# Shaping a Minibinder Against Thioredoxin

Thioredoxin is a small redox protein that reduces disulfide bonds in other proteins through a pair of active-site cysteines. The target here was a fungal thioredoxin from the leotiomyceta. The binding site took in the cysteine-bearing segment, the helix that follows it, and two neighboring stretches of exposed backbone.

Target sequence: MSNVVTLKDKAEFDELLKSGRPVAVQAHAEWCGPCKAISPIFEKHSSNTSYSDIVFARFDTDEVADLSQELGIRSIPAFFAFKDGNKVDGVTGANPPALEALLKGLKAPNAEA

Starting binder, 72 residues: EEYIELSKEELKELAKKIKKEAKSKEDYNFNFFAFRDHYQLEIRFKGKNYIFKSKDEKESDYFIELFLELYQ

A model of the two together, with the target as the first chain:
């Protein structure tokens, strides 16, 4: 089961950042084979209890072009990590180890008690 | 920093070499990109960087699957 929220416009993205939780966002498009290949991996991470504090989201770069331009996207997939409303990390391309590293870095260091 | 551009035949041979010679997942890395006009695969292995470009979606999908299987 996927816990990835689909953002339909930039306003939804801005509201998501106000939640106070760390946010991981995938930028993708329907024409993107590499996106289709890594999306199941991203979705599996969204259901991983180790990342339960992270909000997982995605948006279509053609549908939300203003957000795509703001984030400086030139190729997809692209992944962005936000903490306290600020971008703190990014991954360009379908690279499973890099995506996992982004999520681990976004996870609170003291979550293990 | 230099990329060696590969043909599809050379890319297949590189995949076989990685399967035979890599000791762990840290011995190589790959990344797949979709640009508006082409697909691109970048691979690092034994200190060398390789690039493959294709406008053919089925060819790109084949190589995506091939390299994901190598990753596990």
């Amino acid at each position: 089961m996927s816990n990835v929220v689909t953002l339909k416009d930039k306003a939804e993205f801005d509201e998501l950042l106000k939640s106070g939780r760390p946010v991981a966002v995938q930028a993708h498009a329907e024409w993107c084979g590499p996106c289709k290949a890594i999306s199941p991996i991203f979705e599996k991470h969204s259901s991983n209890t180790s990342y339960s504090d992270i909000v997982f989201a995605r948006f279509d770069t053609d549908e939300v072009a203003d957000l795509s331009q703001e984030l400086g996207i030139r190729s997809i997939p692209a992944f962005f990590a936000f903490k306290d409303g600020n971008k703190v990390d990014g991954v360009t391309g379908a690279n499973p180890p890099a995506l996992e590293a982004l999520l681990k870095g976004l996870k609170a260091p003291n979550a293990e008690a | 920093e230099e990329y060696i551009e590969l043909s599809k035949e050379e890319l297949k041979e590189l995949a076989k070499k990685i399967k035979k010679e890599a000791k762990s997942k840290e011995d190589y890395n790959f990344n797949f990109f979709a640009f508006r006009d082409h697909y691109q695969l970048e691979i690092r292995f034994k200190g060398k960087n390789y690039i493959f470009k294709s406008k053919d979606e089925k060819e790109s999908d084949y190589f995506i699957e091939l390299f994901l299987e190598l990753y596990q």

In the starting design, the binder's first strand lay across this site, with backbone hydrogen bonds from Phe32 to target Ala94 and from Ala34 to target Ile76. The binder's second helix lay alongside, placing Ile64 against target Pro34 and Tyr71 against target Pro96 and Pro97.

Each new design was made from the best one so far, called the incumbent. All structures and outcomes were computed, and none was measured in an experiment.

## The first strand and the second helix

Once Tyr3Phe, Lys16Asn and Phe33Leu were introduced, the binder was predicted to bind more tightly than the starting design. Binder positions 3 and 16 had no lasting contact with the target, while Leu33 rested on target Ser75, Thr92 and Gly93, as the phenylalanine had. A smaller side chain may have suited this patch of small residues, although the gain could not be assigned to any one mutation. All three were carried forward.

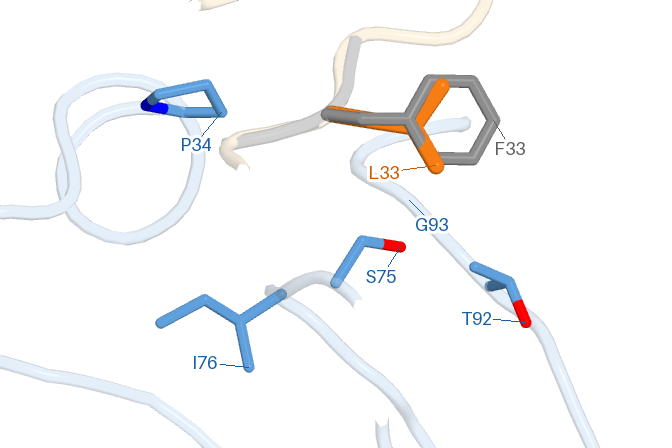
Binder mutation Phe33Leu beside target Ser75, Thr92 and Gly93, with the old side chain in gray, the new one in orange and target residues in blue. Only one of the repeated predictions is pictured each time, with dashes for its possible hydrogen bonds; the discussion ignores those that don't recur across predictions.

The variant carrying Leu68Phe and Tyr71Phe was expected to bind more strongly than the incumbent. Binder Leu68 had only grazed target Ala37 and Pro96, whereas Phe68 lay against Ala37, Ile38, Ile41, Ala94 and Pro96. Binder position 71 stayed on target Pro96 and Pro97. The likeliest explanation was that the larger ring at 68 filled a hydrophobic hollow that leucine had left partly empty, though it was not tested alone. This design became the incumbent.

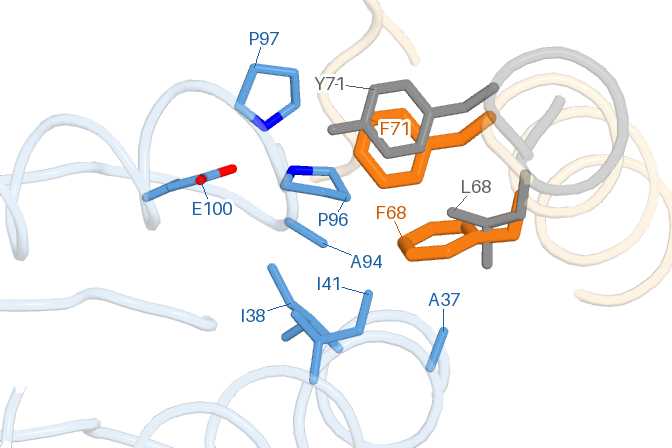
Leu68Phe and Tyr71Phe with target Ala37, Ile38, Ile41, Ala94, Pro96 and Pro97.

Phe32Ile, Tyr39Met and Phe71Gly yielded a binder predicted to grip the target about as firmly as the incumbent, which stayed in place. Binder Ile32 and Met39 both still covered target Pro34, suggesting that this proline did not require aromatic partners. Gly71 hardly reached target Pro96 and Pro97, but new contacts from binder Ile64 and Phe67 around target Ala37 may have compensated.

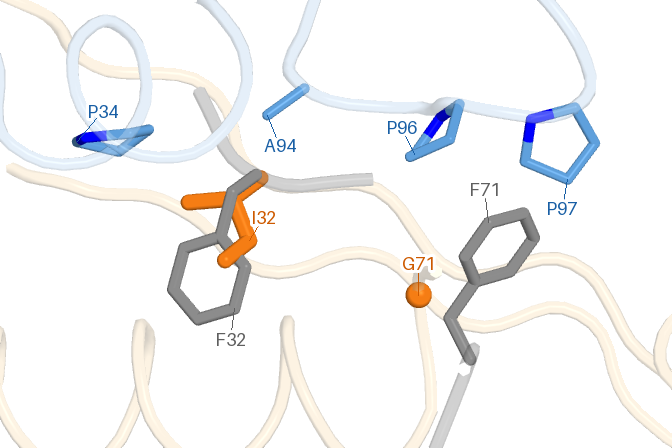
Phe32Ile and Phe71Gly with target Pro34, Ala94, Pro96 and Pro97.

The Phe32Asn and Leu33Ile substitutions greatly reduced predicted affinity and were discarded. The binder could no longer be placed reliably on the target, so there were no new contacts to read. A polar amide was plausibly a poor replacement for the ring that had covered target Pro34, but the branched isoleucine next door may also have contributed.

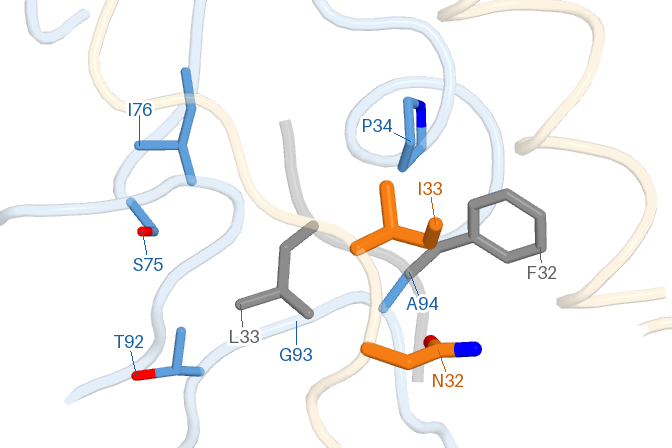
Phe32Asn and Leu33Ile with target Pro34, Ser75, Thr92, Gly93 and Ala94.

## The strand and its adjoining loop

The model estimated that Asn29Asp, Ala34Ser and Phe35Asn together sharply diminished binding, and none was kept. Binder Asp29 preserved the hydrogen bond to target Asn95. Ser34 held the backbone bond to target Ile76 but lost the alanine's snug fit against Cys32 and Ile76, and Asn35 only brushed target Ser75. A hydroxyl in a close, nonpolar spot could have been costly, as could the new charge at binder position 29.

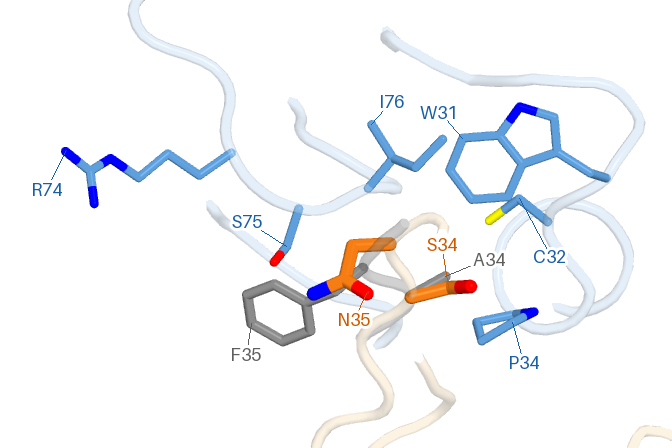
Ala34Ser and Phe35Asn with target Trp31, Cys32, Pro34, Ser75 and Ile76.

For Phe30Leu with Phe35Asn, predicted affinity remained near that of the incumbent, which was retained. Binder Leu30 gave up the contact with target Pro96 and Asn35 again made only glancing contact, while Phe71 gained target Ala37, Ile38 and Ile41. Because Phe35Asn was tolerated here, the preceding loss more probably came from Asn29Asp, Ala34Ser or the combination.

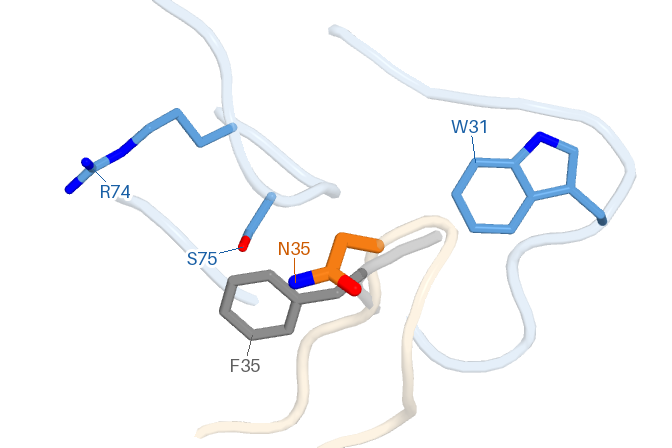
Phe35Asn with target Trp31, Arg74 and Ser75.

With Leu33Asn, Glu57Ser and Phe71Tyr in place, modelled binding became tighter. Binder Asn33 still lay against target Ser75 and Thr92, and it added hydrogen bonds to Ser75 and the backbone of Gly93, polar groups well suited to an amide. Ser57 had no steady partner on the target, and the restored Tyr71 remained on target Pro96 and Pro97. The new bonds offered a tempting explanation, but three residues had changed at once. All three passed into the new incumbent.

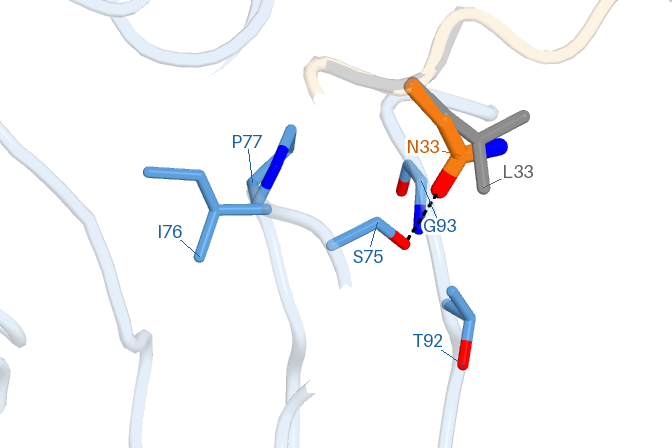
Leu33Asn with target Ser75, Thr92 and Gly93.

## The target's Ser75 patch and the binder's scaffold

The Ala15Val, Glu26Asp and His38Gly variant was expected to bind far more weakly than the incumbent and was set aside. None of these binder positions touched the target steadily, before or after. Nevertheless, binder Ile64 lost target Pro34 and Phe68 lost target Ile38, which suggested an indirect effect through the binder's own fold.

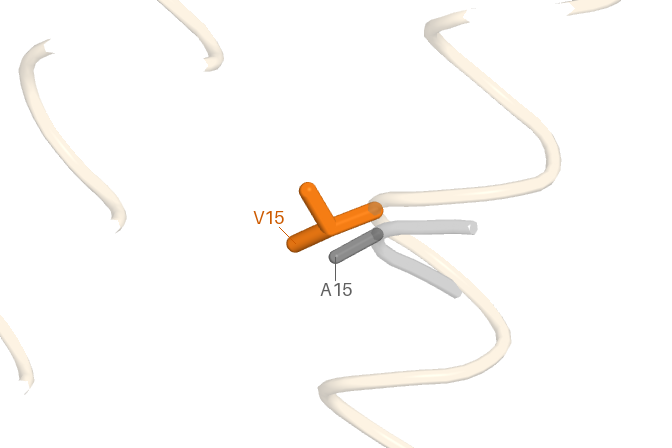
Ala15Val in the binder, with no target residue near enough to be drawn.

Asn33Leu and Glu65Ala gave a binder computed to hold the target about as firmly as the incumbent, and they were not adopted. Leu33 covered target Ser75, Thr92 and Gly93 without the asparagine's hydrogen bonds, and binder position 65 remained out of steady contact. Those bonds therefore appeared dispensable, perhaps because an amide must give up bonds to water in order to form them.

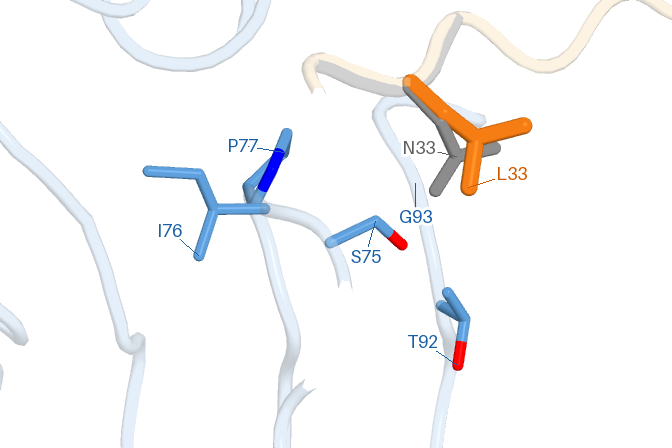
Asn33Leu with target Ser75, Thr92 and Gly93.

The Phe35Ile and Asp61Glu substitutions lowered predicted affinity by a wide margin and were dropped. Binder Ile35 still leaned on target Ser75, and Glu61 lost only the aspartate's faint touch on target Gly33. These small changes in contact did not explain so large a loss.

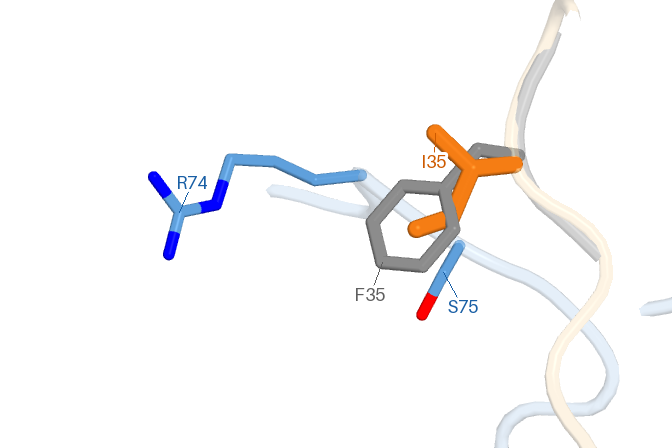
Phe35Ile with target Arg74 and Ser75.

By the model's estimate, Lys20Arg, Glu26Asp and Asn33Leu left binding essentially unchanged, so the incumbent stood. Leu33 again occupied the patch around target Ser75, and binder positions 20 and 26 made no sustained contact. The tolerance of Glu26Asp shifted suspicion for the earlier scaffold result toward Ala15Val or His38Gly.

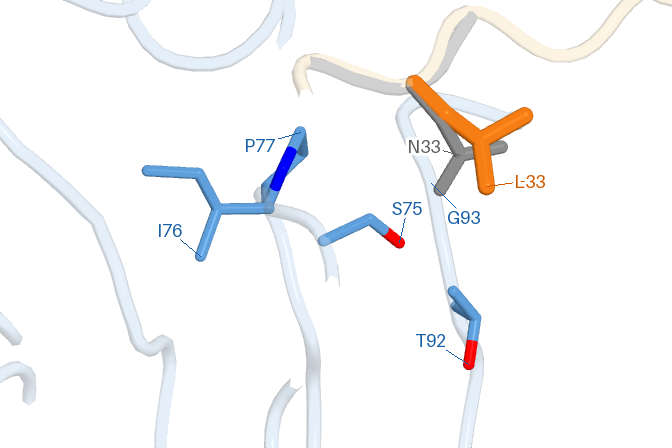
Asn33Leu beside target Ser75, Ile76, Pro77, Thr92 and Gly93.

For Asn33Leu, Ile51Leu and Leu66Glu, predicted affinity fell below the incumbent's, and the design was rejected. Leu33 made its usual contacts, while neither of the other positions engaged the target steadily. Since Asn33Leu had twice been tolerated, the cause probably lay within the binder, where a charged glutamate in the second helix or a reshaped side chain in the third strand could have disturbed packing.

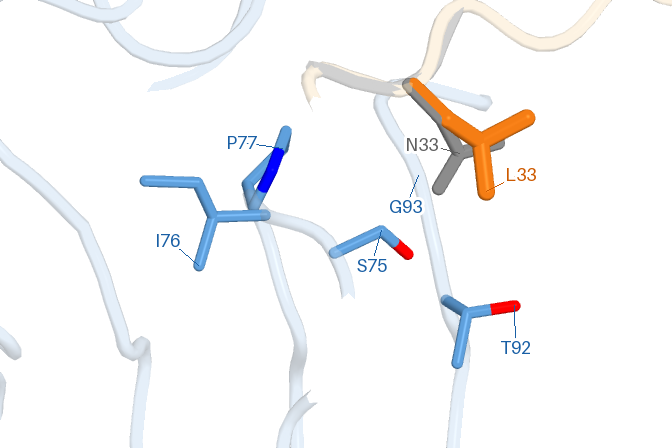
Asn33Leu near target residues Ser75 to Pro77, Thr92 and Gly93.

## The surface around target Pro34 and Pro96

Once Phe30Lys, Phe32Tyr and Asn33Asp were introduced, predicted binding became far weaker, and the incumbent was kept. No dependable bound arrangement emerged. The binder's phenylalanines had rested on target Pro96 and Pro34, nonpolar surfaces with little to offer a charge or a hydroxyl. Asp33 also brought a charge to a position that had bonded to target backbone, so any of the three could have been responsible.

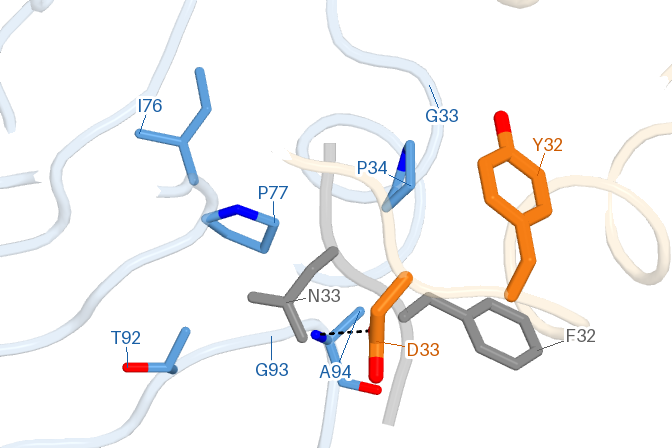
Phe32Tyr and Asn33Asp with target Pro34, Ile76, Thr92, Gly93 and Ala94.

The variant with Asn29Ser, Phe30Leu and Phe32Leu was expected to show much weaker binding and was not kept. The shorter Ser29 lost the hydrogen bond to target Asn95, and Leu30 fell away from target Pro96. Leu32 preserved the phenylalanine's contacts, but binder Phe68 withdrew from target Ile38 and Ile41. As Phe30Leu had been tolerated earlier, the missing bond or the altered shape at binder position 32 seemed the likelier cause.

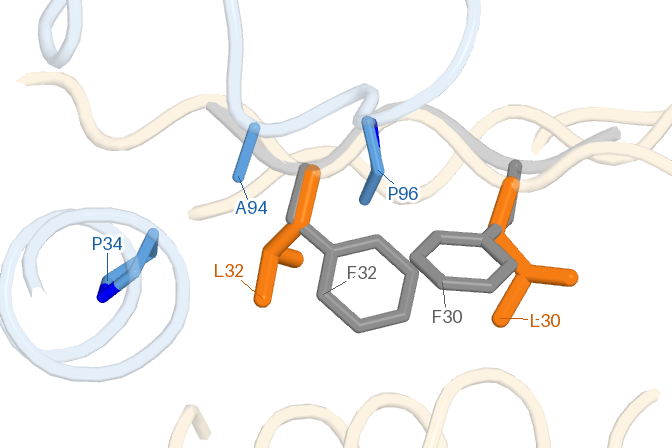
Phe30Leu and Phe32Leu with target Pro34, Ala94 and Pro96.

Phe30Trp, Phe32Arg and Tyr39Asn produced a binder predicted to grip far less firmly, and they were discarded. The modelled complex was too uncertain for its contacts to be interpreted. In the incumbent, Phe32 and Tyr39 had both covered target Pro34, so replacing them with charged and polar residues presumably stripped away that nonpolar cover. The bulkier Trp30 may have added strain.

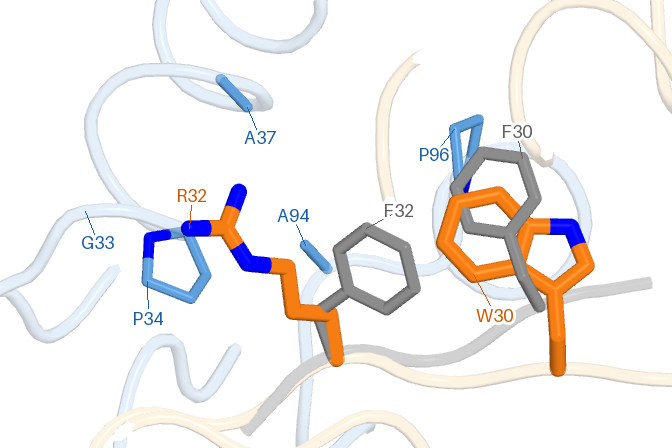
Phe30Trp and Phe32Arg with target Pro34, Ala37, Ala94 and Pro96.

The Phe32Leu, Ile64Tyr and Tyr71Leu substitutions strongly reduced computed affinity and were rejected. Leu32 again kept its partners, Tyr64 extended to target Ala37, and Leu71 held target Pro96 but lost Pro97. Binder Phe30 also left target Pro96. Both designs containing Leu32 had now fared badly, unlike the one with Ile32. Isoleucine's greater preference for strands might account for this, though the accompanying mutations left the question open.

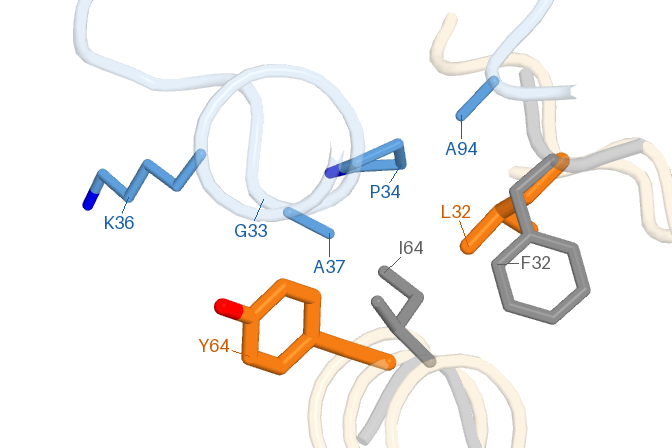
Phe32Leu and Ile64Tyr with target Gly33, Pro34, Ala37 and Ala94.

The model estimated that Asn33Gln, Phe35Ser and Phe68Tyr greatly diminished binding, and the incumbent remained. Gln33 kept the hydrogen bond to target Ser75 but not that to Gly93, and Ser35 no longer rested on Ser75. Tyr68 lost target Ile38 and Ala94, as might happen if its hydroxyl kept the ring from settling into the hydrophobic hollow. These effects could not be separated.

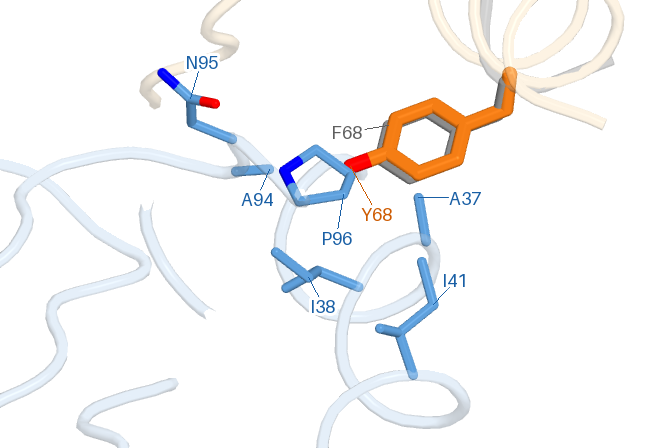
Phe68Tyr with target Ala37, Ile38, Ile41, Ala94 and Pro96.

For Ala15Val with Asn33Leu, predicted affinity dropped far below the incumbent's, and neither was adopted. Leu33 now reached only target Thr92, while binder Phe30, Ala34 and Ile64 lost target Pro96, Trp31 and Pro34, respectively. Given the earlier tolerance of Asn33Leu, the evidence pointed to Val15, which had no steady target contact. Valine is bulkier than alanine and less comfortable in a helix, so it may have distorted the scaffold behind the interface.

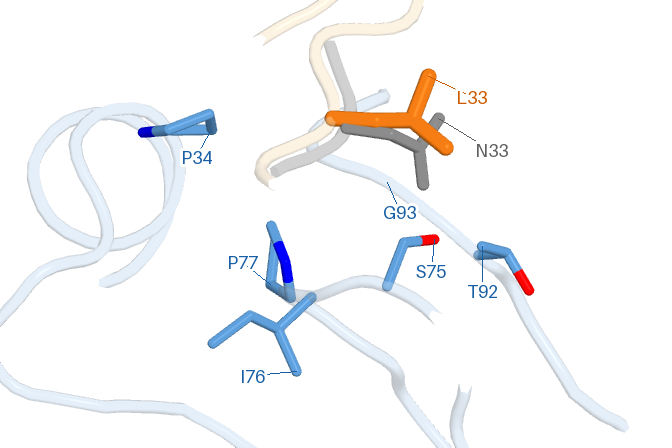
Asn33Leu with target Pro34, Ser75, Thr92 and Gly93.

## The interface as a whole

The best design overall was the incumbent established by Leu33Asn, Glu57Ser and Phe71Tyr. Its net changes from the start were Tyr3Phe, Lys16Asn, Phe33Asn, Glu57Ser and Leu68Phe. It was predicted to bind far better than the starting design, and its interface was modelled with confidence.

Final sequence: EEFIELSKEELKELANKIKKEAKSKEDYNFNFNAFRDHYQLEIRFKGKNYIFKSKDSKESDYFIELFFELYQ

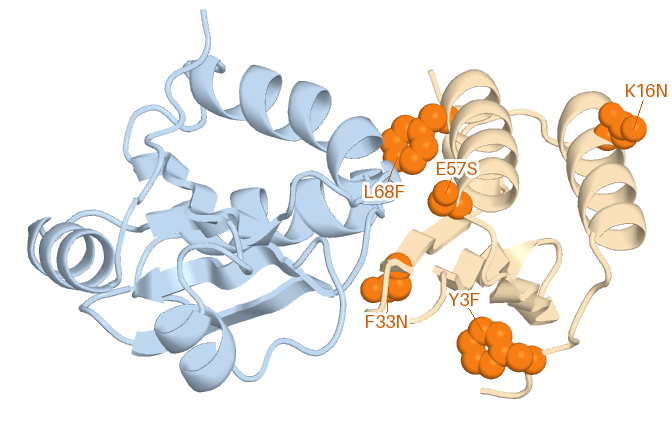
The whole final complex, with the target in pale blue, the binder in pale orange and side chains that differ from the start as orange spheres.

The predictions favored a binder strand anchored by backbone hydrogen bonds from positions 32 and 34 to target Ala94 and Ile76. Along that strand, the best design had Asn29 bonded to target Asn95, Asn31 (never varied) bonded to the backbone of target Thr92 and Ala94, and a small Ala34 tucked against target Trp31 and Pro34. Binder position 32 did best with phenylalanine or isoleucine over target Pro34, while position 33 accepted either asparagine or leucine.

On the binder's second helix, the predictions favored phenylalanine at 68, filling the hollow lined by target Ala37, Ile38, Ile41, Ala94 and Pro96, with binder Ile64 and Tyr71 covering the prolines on either side. Binder positions 30, 35, 39 and 71 each tolerated at least one nonaromatic replacement.

The changes to avoid, all judged from designs with several mutations, were polar or charged residues or leucine at binder position 32, an added hydroxyl at 34 or 68, replacement of Asn29, and the pairing of Phe35Ile with Asp61Glu. The predictions also favored preserving the scaffold, especially the small Ala15, since a residue with no steady target contact could apparently still shift those that formed the interface.